# Tuning a Helical Minibinder Against a Serine Acetyltransferase

The target is serine acetyltransferase from Lactobacillales; the sequence shown may be one domain of it.

Target sequence: MKYVKEVLNNPGLLPKIVVLIYRCGYLIYFKLKIPVIRQLCYIIYRLIDFVIVRLLLNCDLPAATPIGLGLTIYHPYGIIINSSAKIGTGLTIRAQSLIGNKGPAGSPCPVIGDNVDFGIGAKVIGDVRIGDKTKIGVNAVVTKSAPNDSILVGIPAHNIATK

Starting binder sequence: SSRMRAALLQFRDFLRDLEDDFERLIEQLEELIRRLARELRRRRRGGHKGHDKEVEEIEETAKIAKKLLKIVKKAKKKVEKLLKKVEKALKAQ

Here is the predicted structure of the unmutated complex.
């Protein structure tokens, strides 16, 4: 099964557990169609997510965030992804990374392409579109859209990709 | 302390979400029970009892749903009480 492969491809026990919990929540939220059973399963998921993902690891990975297959997490600590973000396949994300809005609740959130790679502490905020295969440097703060194959560094981030 | 306050805020937010999840389940169970009651009335108006197995299945499902509804309502009340304690603790800071 594709989701089992995704979990097993993560590097180490904690990343595997976090991706498993997120993907279970995702499947309950998006795929389970029987209302009472869905809601019962979702309550169980929320309890597990709260203890392991939120309390122990200080991560916020909502089930309702649509993340494409191939999620890889290195060092699952302090990762925050807003539920309004949309993320393609093959995301690599690391500790202290943020994908979120810029303003009040309900503000637009990033649209992240396929195979984007977040360095430790990389942050993408606001109404921005990040192109496929972009690499975001350690502690970079991205506040502007970037095309495919970008290399984004600094605060505020700028593209240093060469032709 | 600020660490204690941060933990209480996370727990408060979790309890609010959990309370909403239980309320949603209560609403879905109540709707299921209403649907089963309507279907039972429809089948009994049909006269002859050629469908006794189906009536029994509907009645059993409704009985289970009603028992579950009682359990879930009690669980939600416990969550509400705990949420009040957490909110009181936050105000005391």
């Amino acid at each position: 099964m594709k989701y089992v492969k995704e979990v097993l491809n993560n590097p180490g026990l904690l990343p595997k557990i976090v991706v498993l919990i997120y993907r279970c929540g995702y499947l309950i939220y998006f795929k389970l169609k029987i209302p009472v059973i869905r809601q019962l399963c979702y309550i169980i998921y929320r309890l597990i997510d709260f203890v392991i993902v939120r309390l122990l690891l200080n991560c916020d990975l909502p089930a309702a965030t649509p993340i494409g297959l191939g999620l890889t997490i290195y060092h699952p600590y302090g990762i925050i992804i807003n539920s309004s973000a949309k993320i393609g396949t093959g995301l690599t994300i690391r500790a202290q990374s943020l994908i979120g809005n810029k303003g009040p609740a309900g503000s637009p959130c990033p649209v992240i392409g396929d195979n984007v790679d977040f360095g430790i502490g990389a942050k993408v905020i606001g109404d921005v579109r990040i192109g496929d295969k972009t690499k975001i440097g350690v502690n970079a703060v991205v506040t502007k859209s970037a095309p495919n194959d970008s290399i984004l560094v600094g605060i505020p981030a700028h593209n240093i990709a060469t032709k | 302390s600020s660490r204690m306050r941060a933990a209480l805020l996370q727990f408060r937010d979790f309890l609010r979400d959990l309370e909403d999840d239980f309320e949603r389940l209560i609403e879905q169970l109540e709707e299921l029970i209403r649907r089963l009651a309507r279907e039972l009335r429809r089948r009994r108006r049909g006269g002859h009892k050629g469908h006794d197995k189906e009536v029994e299945e509907i009645e059993e499902t409704a009985k289970i749903a009603k028992k579950l509804l009682k359990i879930v309502k009690k669980a939600k009340k416990k969550v509400e009480k705990l949420l009040k304690k957490v909110e009181k603790a936050l105000k005391a800071q």

Everything below, structures and outcomes alike, is computed rather than measured: a model's estimate of how well each design binds.

## 1. L29Y

The first variant changes L29, in the binder's first helix. In the parent, which here is the starting design, this leucine rests against the target's V36, one greasy side chain on another. The mutation puts in tyrosine, which is larger, aromatic and tipped with a polar hydroxyl.

Predicted consequence of L29Y: severely weakened binding. The parent stays as it was. The model no longer settles on a trustworthy placement for the binder, so there are no new contacts to interpret. Tyrosine's extra bulk may be hard to fit beside V36.

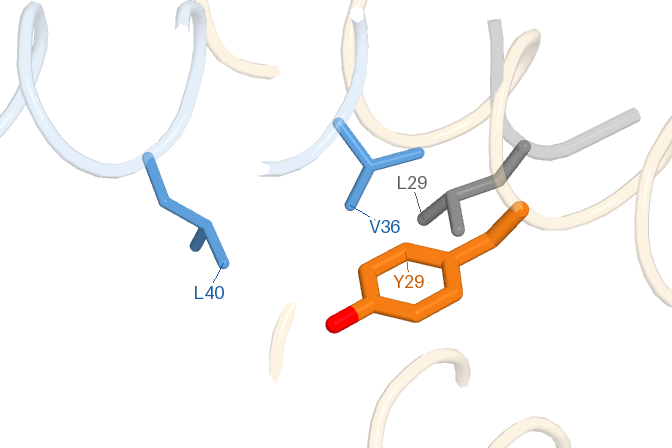
Close-up of L29Y with the target's V36 and L40; the old side chain is gray, the new one orange and the target's residues blue. Dashes in these pictures mark polar contacts in a single prediction; the text goes by what most predictions agree on, which may be fewer bonds.

## 2. L25F

One helical turn before position 29 is L25, which touches the target's V36, Q39 and L40. This mutation exchanges the flexible leucine for phenylalanine, which is also hydrophobic but has a rigid ring.

According to the prediction, L25F makes the binder far worse at holding the target, and the parent is kept. Yet F25 still meets V36, Q39 and L40, and adds I43. Elsewhere, the binder's R24 loses its contact with Q39. The contact list alone does not explain so large a drop; the bulkier ring may fit less comfortably among these residues.

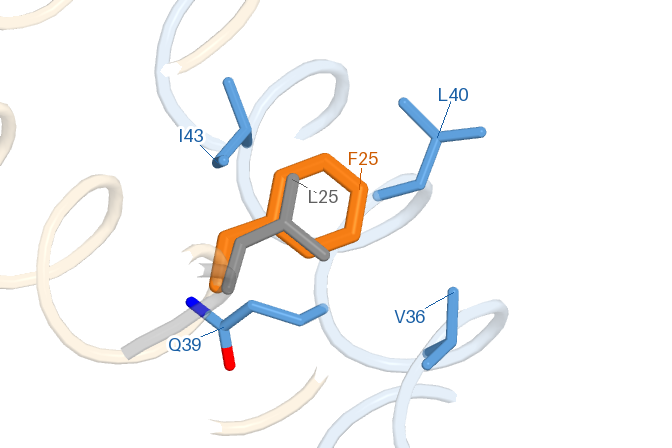
Close-up of L25F with the target's V36, Q39, L40 and I43.

## 3. D21W

D21 does several jobs in the first helix. Its backbone hydrogen-bonds to the target's Q39, its acidic side chain forms a salt bridge with the target's R46, and it lies against I43 and R46. The mutation replaces it with tryptophan, which is large, aromatic and uncharged.

It is through D21W that the binder is modified, and its predicted affinity for the target falls sharply. The parent remains unchanged. No reliable pose emerges. A likely factor is charge: tryptophan cannot form a salt bridge with R46.

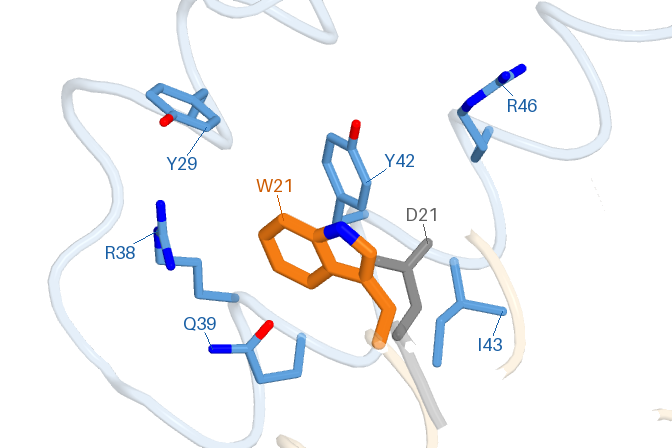
Close-up of D21W with the target's Y29, R38, Q39, Y42, I43 and R46.

## 4. F11L

F11 lies near the start of the first helix, against the target's F50. The mutation trims this aromatic residue to leucine, which is smaller and more flexible but still hydrophobic.

With F11L, the binder is predicted to hold the target more firmly, so the mutation is carried forward into the new parent. L11 still covers F50. The binder's D17 and D21 lose some packing against R46, though both keep their salt bridges to it. Since the listed contacts do not increase, the gain may come from a better fit of the smaller side chain against F50.

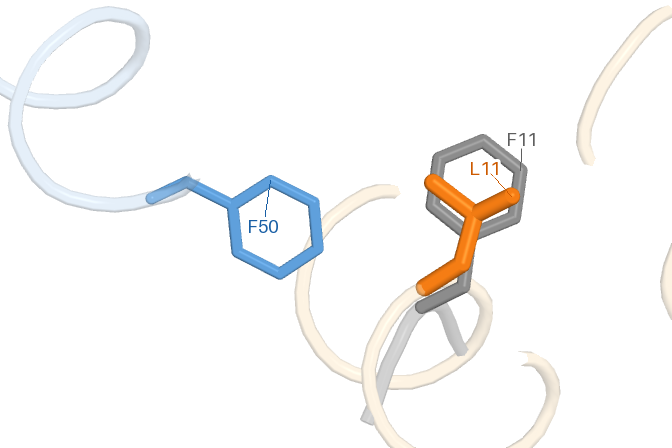
Close-up of F11L with the target's F50.

## 5. L18Q

L18, also in the first helix, comes near the target's I43 and L47 but makes only light contact with them. The mutation gives it a polar amide side chain of broadly similar length.

In this model, L18Q appears to leave the binder much worse at binding the target, and the parent carries on without it. The predicted placement is no longer dependable, so Q18 has no contacts worth reading. The likely problem is polarity: glutamine is a poor match for neighbors as greasy as isoleucine and leucine.

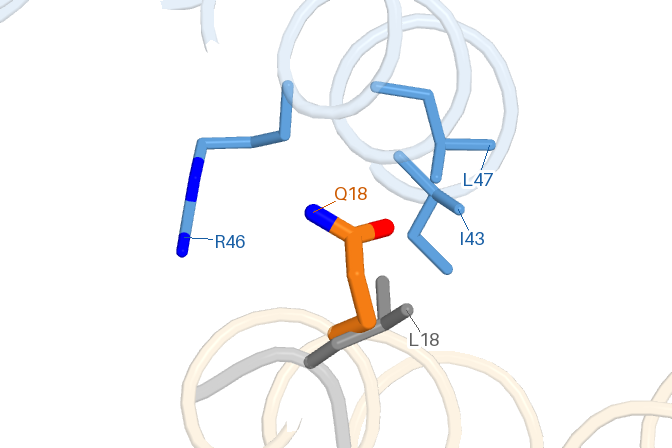
Close-up of L18Q, with the variant laid onto the earlier design's pose, and the target's I43, R46 and L47.

## 6. Q28F

Q28 sits farther along the first helix, where it touches the target's P35. The mutation replaces this polar side chain with phenylalanine, offering the proline a large hydrophobic partner.

Predicted binding after Q28F is far weaker, and the parent is retained. F28 does reach both P35 and Q39, and D21 regains packing against R46. The binder's R24, however, now lies close to the target's R46. Two positive charges repel, which may contribute to the loss, though the contacts do not fully account for its size.

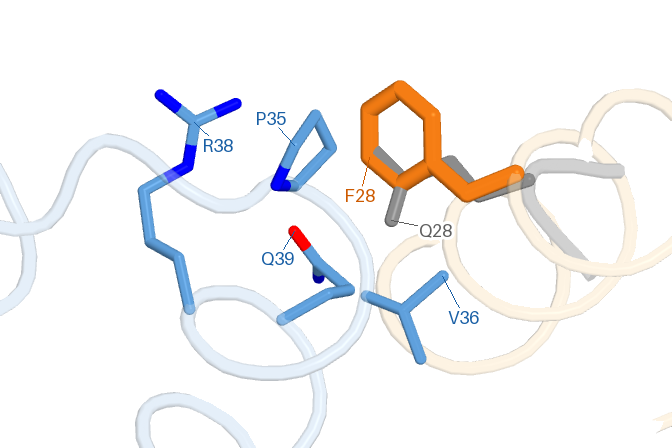
Close-up of Q28F with the target's P35, V36, R38 and Q39.

## 7. D21N/F22L/L29W

This variant alters three positions in the first helix. D21 pairs with R46, touches I43 and hydrogen-bonds to Q39 through its backbone; asparagine removes its charge. F22 packs against I43 and becomes the smaller leucine. L29, in contact with V36, becomes the much larger tryptophan.

Predicted consequence of D21N/F22L/L29W: badly weakened binding. None of the three enters the parent. The model offers no pose it can stand behind, so the new side chains cannot be assigned contacts. Losing the negative charge that faces R46 is one plausible contributor, but the mutations came together and their effects cannot be separated.

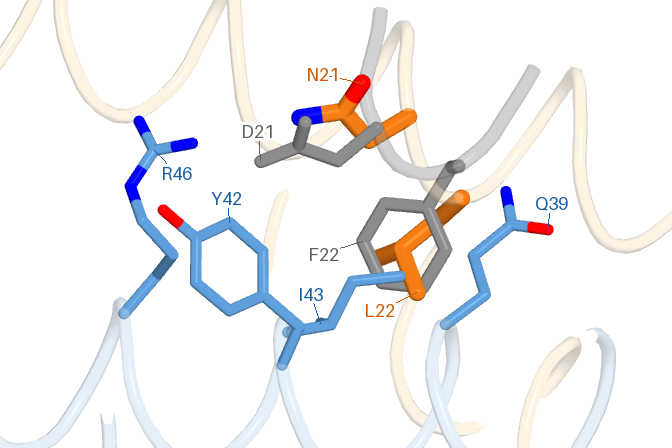
Close-up of D21N and F22L with the target's Q39, Y42, I43 and R46.

## 8. Q10K/D17E/R24I

Three more first-helix positions change at once. Q10 touches the target's L55 and becomes positively charged lysine. D17 forms a salt bridge with R46 and becomes glutamate, which has the same charge on a longer side chain. R24 only grazes Q39 and becomes isoleucine, which is hydrophobic and uncharged.

According to the prediction, Q10K/D17E/R24I makes the binder better at holding the target. All three join F11L in the new parent. K10 hydrogen-bonds to N58, E17 forms salt bridges with both R46 and R54, and I24 packs against Q39. Glutamate's extra length probably helps it engage two arginines, but the improvement belongs to the set, not to any one mutation.

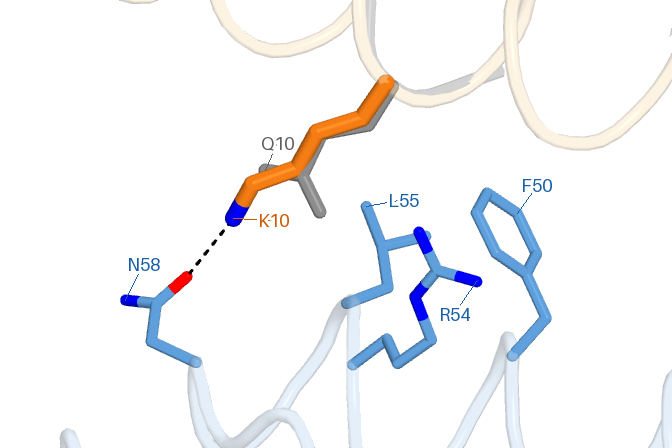
Close-up of Q10K with the target's F50, R54, L55 and N58.

## 9. K74A

K74 lies in the binder's second helix and has no lasting contact with the target. The mutation cuts its long, charged side chain back to alanine's single methyl group.

It is through K74A that the binder is modified, and its predicted affinity for the target holds steady. The parent is left as it is. A74 makes no lasting contact either, which fits a position away from the interface.

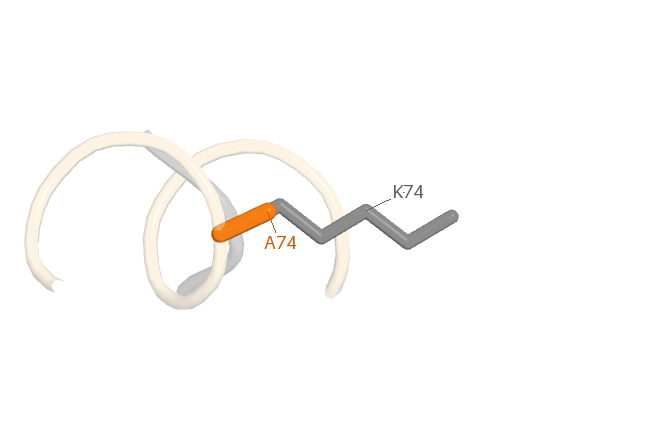
Close-up of K74A, with no target residue close enough to be drawn.

## 10. K10N/F22Y/Q28I

This variant returns to the first helix. K10, hydrogen-bonded to N58, becomes the shorter, neutral asparagine. F22, packed on I43, gains a hydroxyl as tyrosine. Q28, resting on P35, becomes hydrophobic isoleucine.

With K10N/F22Y/Q28I, the binder is predicted to hold the target far less firmly, and the parent stands. N10 loses the bond to N58 and makes only faint contact with F50, R54 and L55. Y22 still packs on I43, while I28 touches P35, V36 and Q39. The loss at position 10 may matter, but the combination hides each mutation's share.

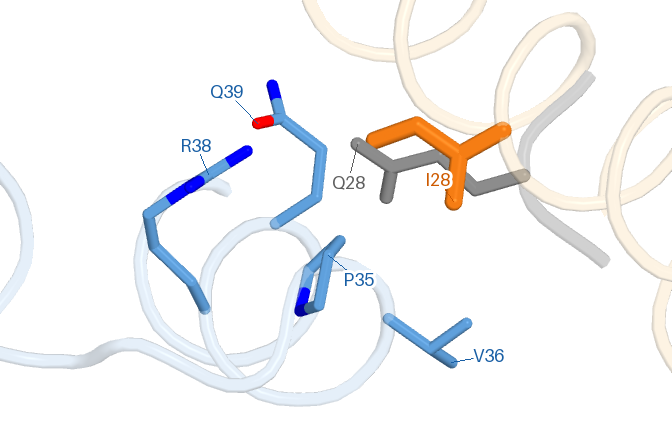
Close-up of Q28I with the target's P35, V36, R38 and Q39.

## 11. V86T

V86 is in the second helix, without steady contact with the target. Threonine is similar in size but brings a polar hydroxyl.

In this model, V86T appears to leave the binder no better or worse at binding the target, and the parent is not updated. T86 also stays clear of the target, so its added polarity has no direct partner there.

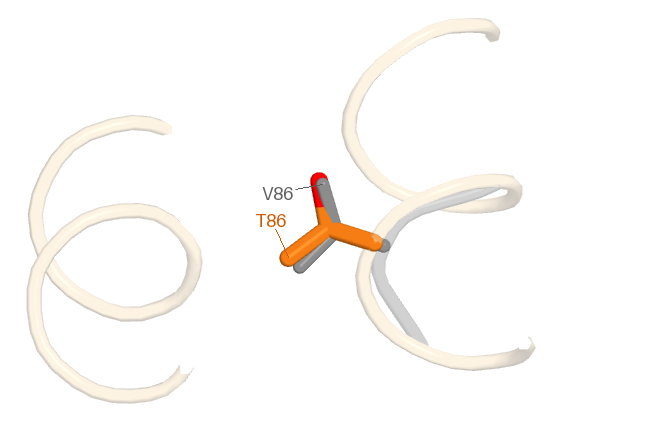
Close-up of V86T, with no target residue close enough to be drawn.

## 12. E17W/D21E/Q28M

Here E17, which bridges to R46 and R54, becomes the bulky, neutral tryptophan. D21, with its salt bridge to R46, its contact with I43 and its backbone hydrogen bond to Q39, becomes the longer glutamate. Q28, on P35, becomes flexible, hydrophobic methionine.

Predicted binding after E17W/D21E/Q28M is far weaker, so the parent keeps its own residues. W17 packs on Y42 and R46 but forms no salt bridge. E21 keeps the backbone bond and the I43 contact and adds a side-chain hydrogen bond to Q39, yet loses its salt bridge with R46. M28 touches P35, V36 and Q39, while L25 lets go of V36. Lost charge pairing is a reasonable suspect, though no single mutation can be blamed.

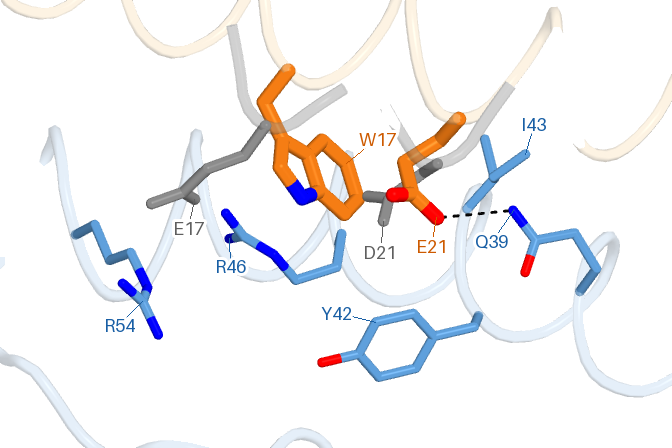
Close-up of D21E and E17W with the target's Q39, Y42, I43, R46 and R54.

## 13. H51S

H51 belongs to the loop between the binder's helices and has no steady contact with the target. Serine is smaller and lacks the histidine ring.

Predicted consequence of H51S: preserved binding. The parent is unchanged. S51 likewise makes no steady contact, consistent with a position that takes no direct part in binding.

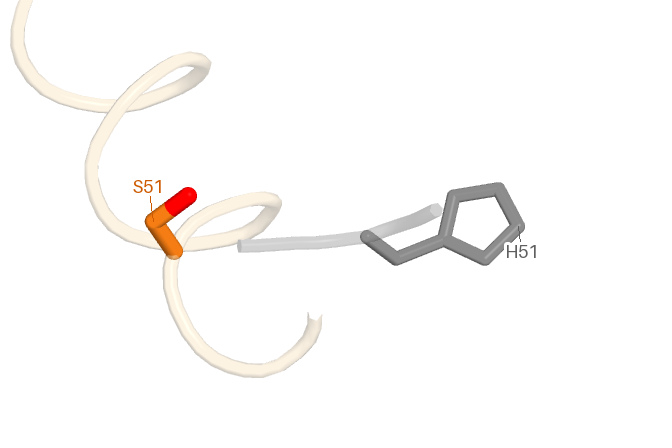
Close-up of H51S, with the old binder laid onto the new pose and no target residue close enough to be drawn.

## 14. F14E

F14, in the first helix, packs against the target's R46, L47 and F50. The mutation exchanges its hydrophobic ring for a negatively charged glutamate.

According to the prediction, F14E makes the binder far worse at holding the target, and the parent keeps F14. E14 forms salt bridges with R46 and R54 and still touches F50, but its contact with L47 is gone. L18 now packs on L47, while E17 loses its bridge to R54. The new charge pairs apparently do not repay the loss of a large hydrophobic side chain beside L47 and F50.

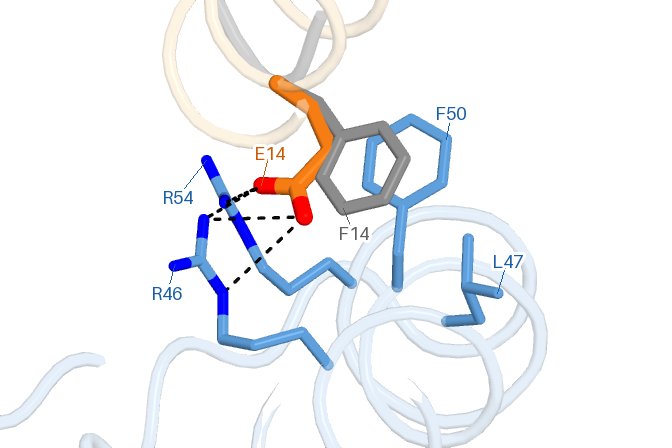
Close-up of F14E with the target's R46, L47, F50 and R54.

## 15. L29F

L29 again starts from its contact with V36. Phenylalanine is larger and aromatic but, unlike tyrosine, carries no hydroxyl.

It is through L29F that the binder is modified, and its predicted affinity for the target falls, clearly though not drastically. The parent keeps its leucine. F29 still packs on V36, so the contact itself survives; the ring's added bulk may be what fits poorly.

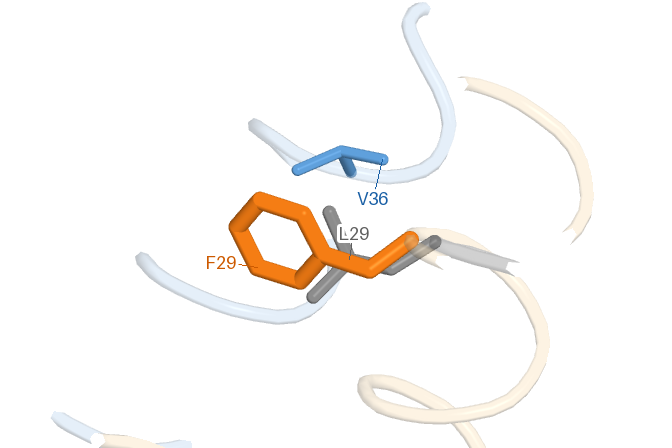
Close-up of L29F with the target's V36.

## The final design

The best design overall is the parent that carries F11L and Q10K/D17E/R24I. It is predicted to bind better than the starting design.

Final binder sequence: SSRMRAALLKLRDFLRELEDDFEILIEQLEELIRRLARELRRRRRGGHKGHDKEVEEIEETAKIAKKLLKIVKKAKKKVEKLLKKVEKALKAQ

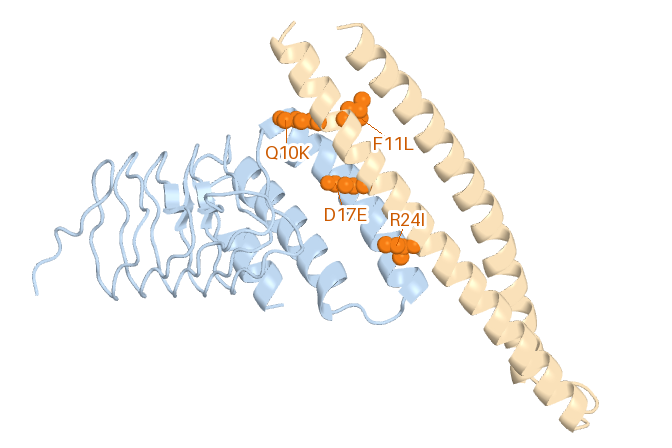
The whole final complex, with the target in pale blue, the binder in pale orange and the side chains that differ from the start as orange spheres.

## What this target wants from a binder

The predictions favor a first helix that combines hydrophobic contacts with well-placed negative charge.

Leucine is favored at positions 25 and 29, facing V36 and its neighbors. Phenylalanine lowered predicted binding at both, and tyrosine did so at 29, so large rings are best avoided there. Leucine also suits position 11, against F50, while F14 should stay aromatic rather than become acidic. L18 should remain hydrophobic, despite its light contacts.

The target's R46 and R54 call for acidic partners. Aspartate is the best choice tried at position 21, where tryptophan alone was costly; asparagine and glutamate fared badly too, but only alongside other mutations. Glutamate at 17, lysine at 10 and isoleucine at 24 arrived together in an improved design, so their separate merits remain open.

Q28 is best left alone: phenylalanine there was costly by itself, and isoleucine and methionine appeared only in weakened combinations. More contacts at this position did not mean better predicted binding. F22 is also worth keeping, though its replacements were never tested alone.

Positions 51, 74 and 86, away from the interface, tolerated the changes tried but offered no predicted gain.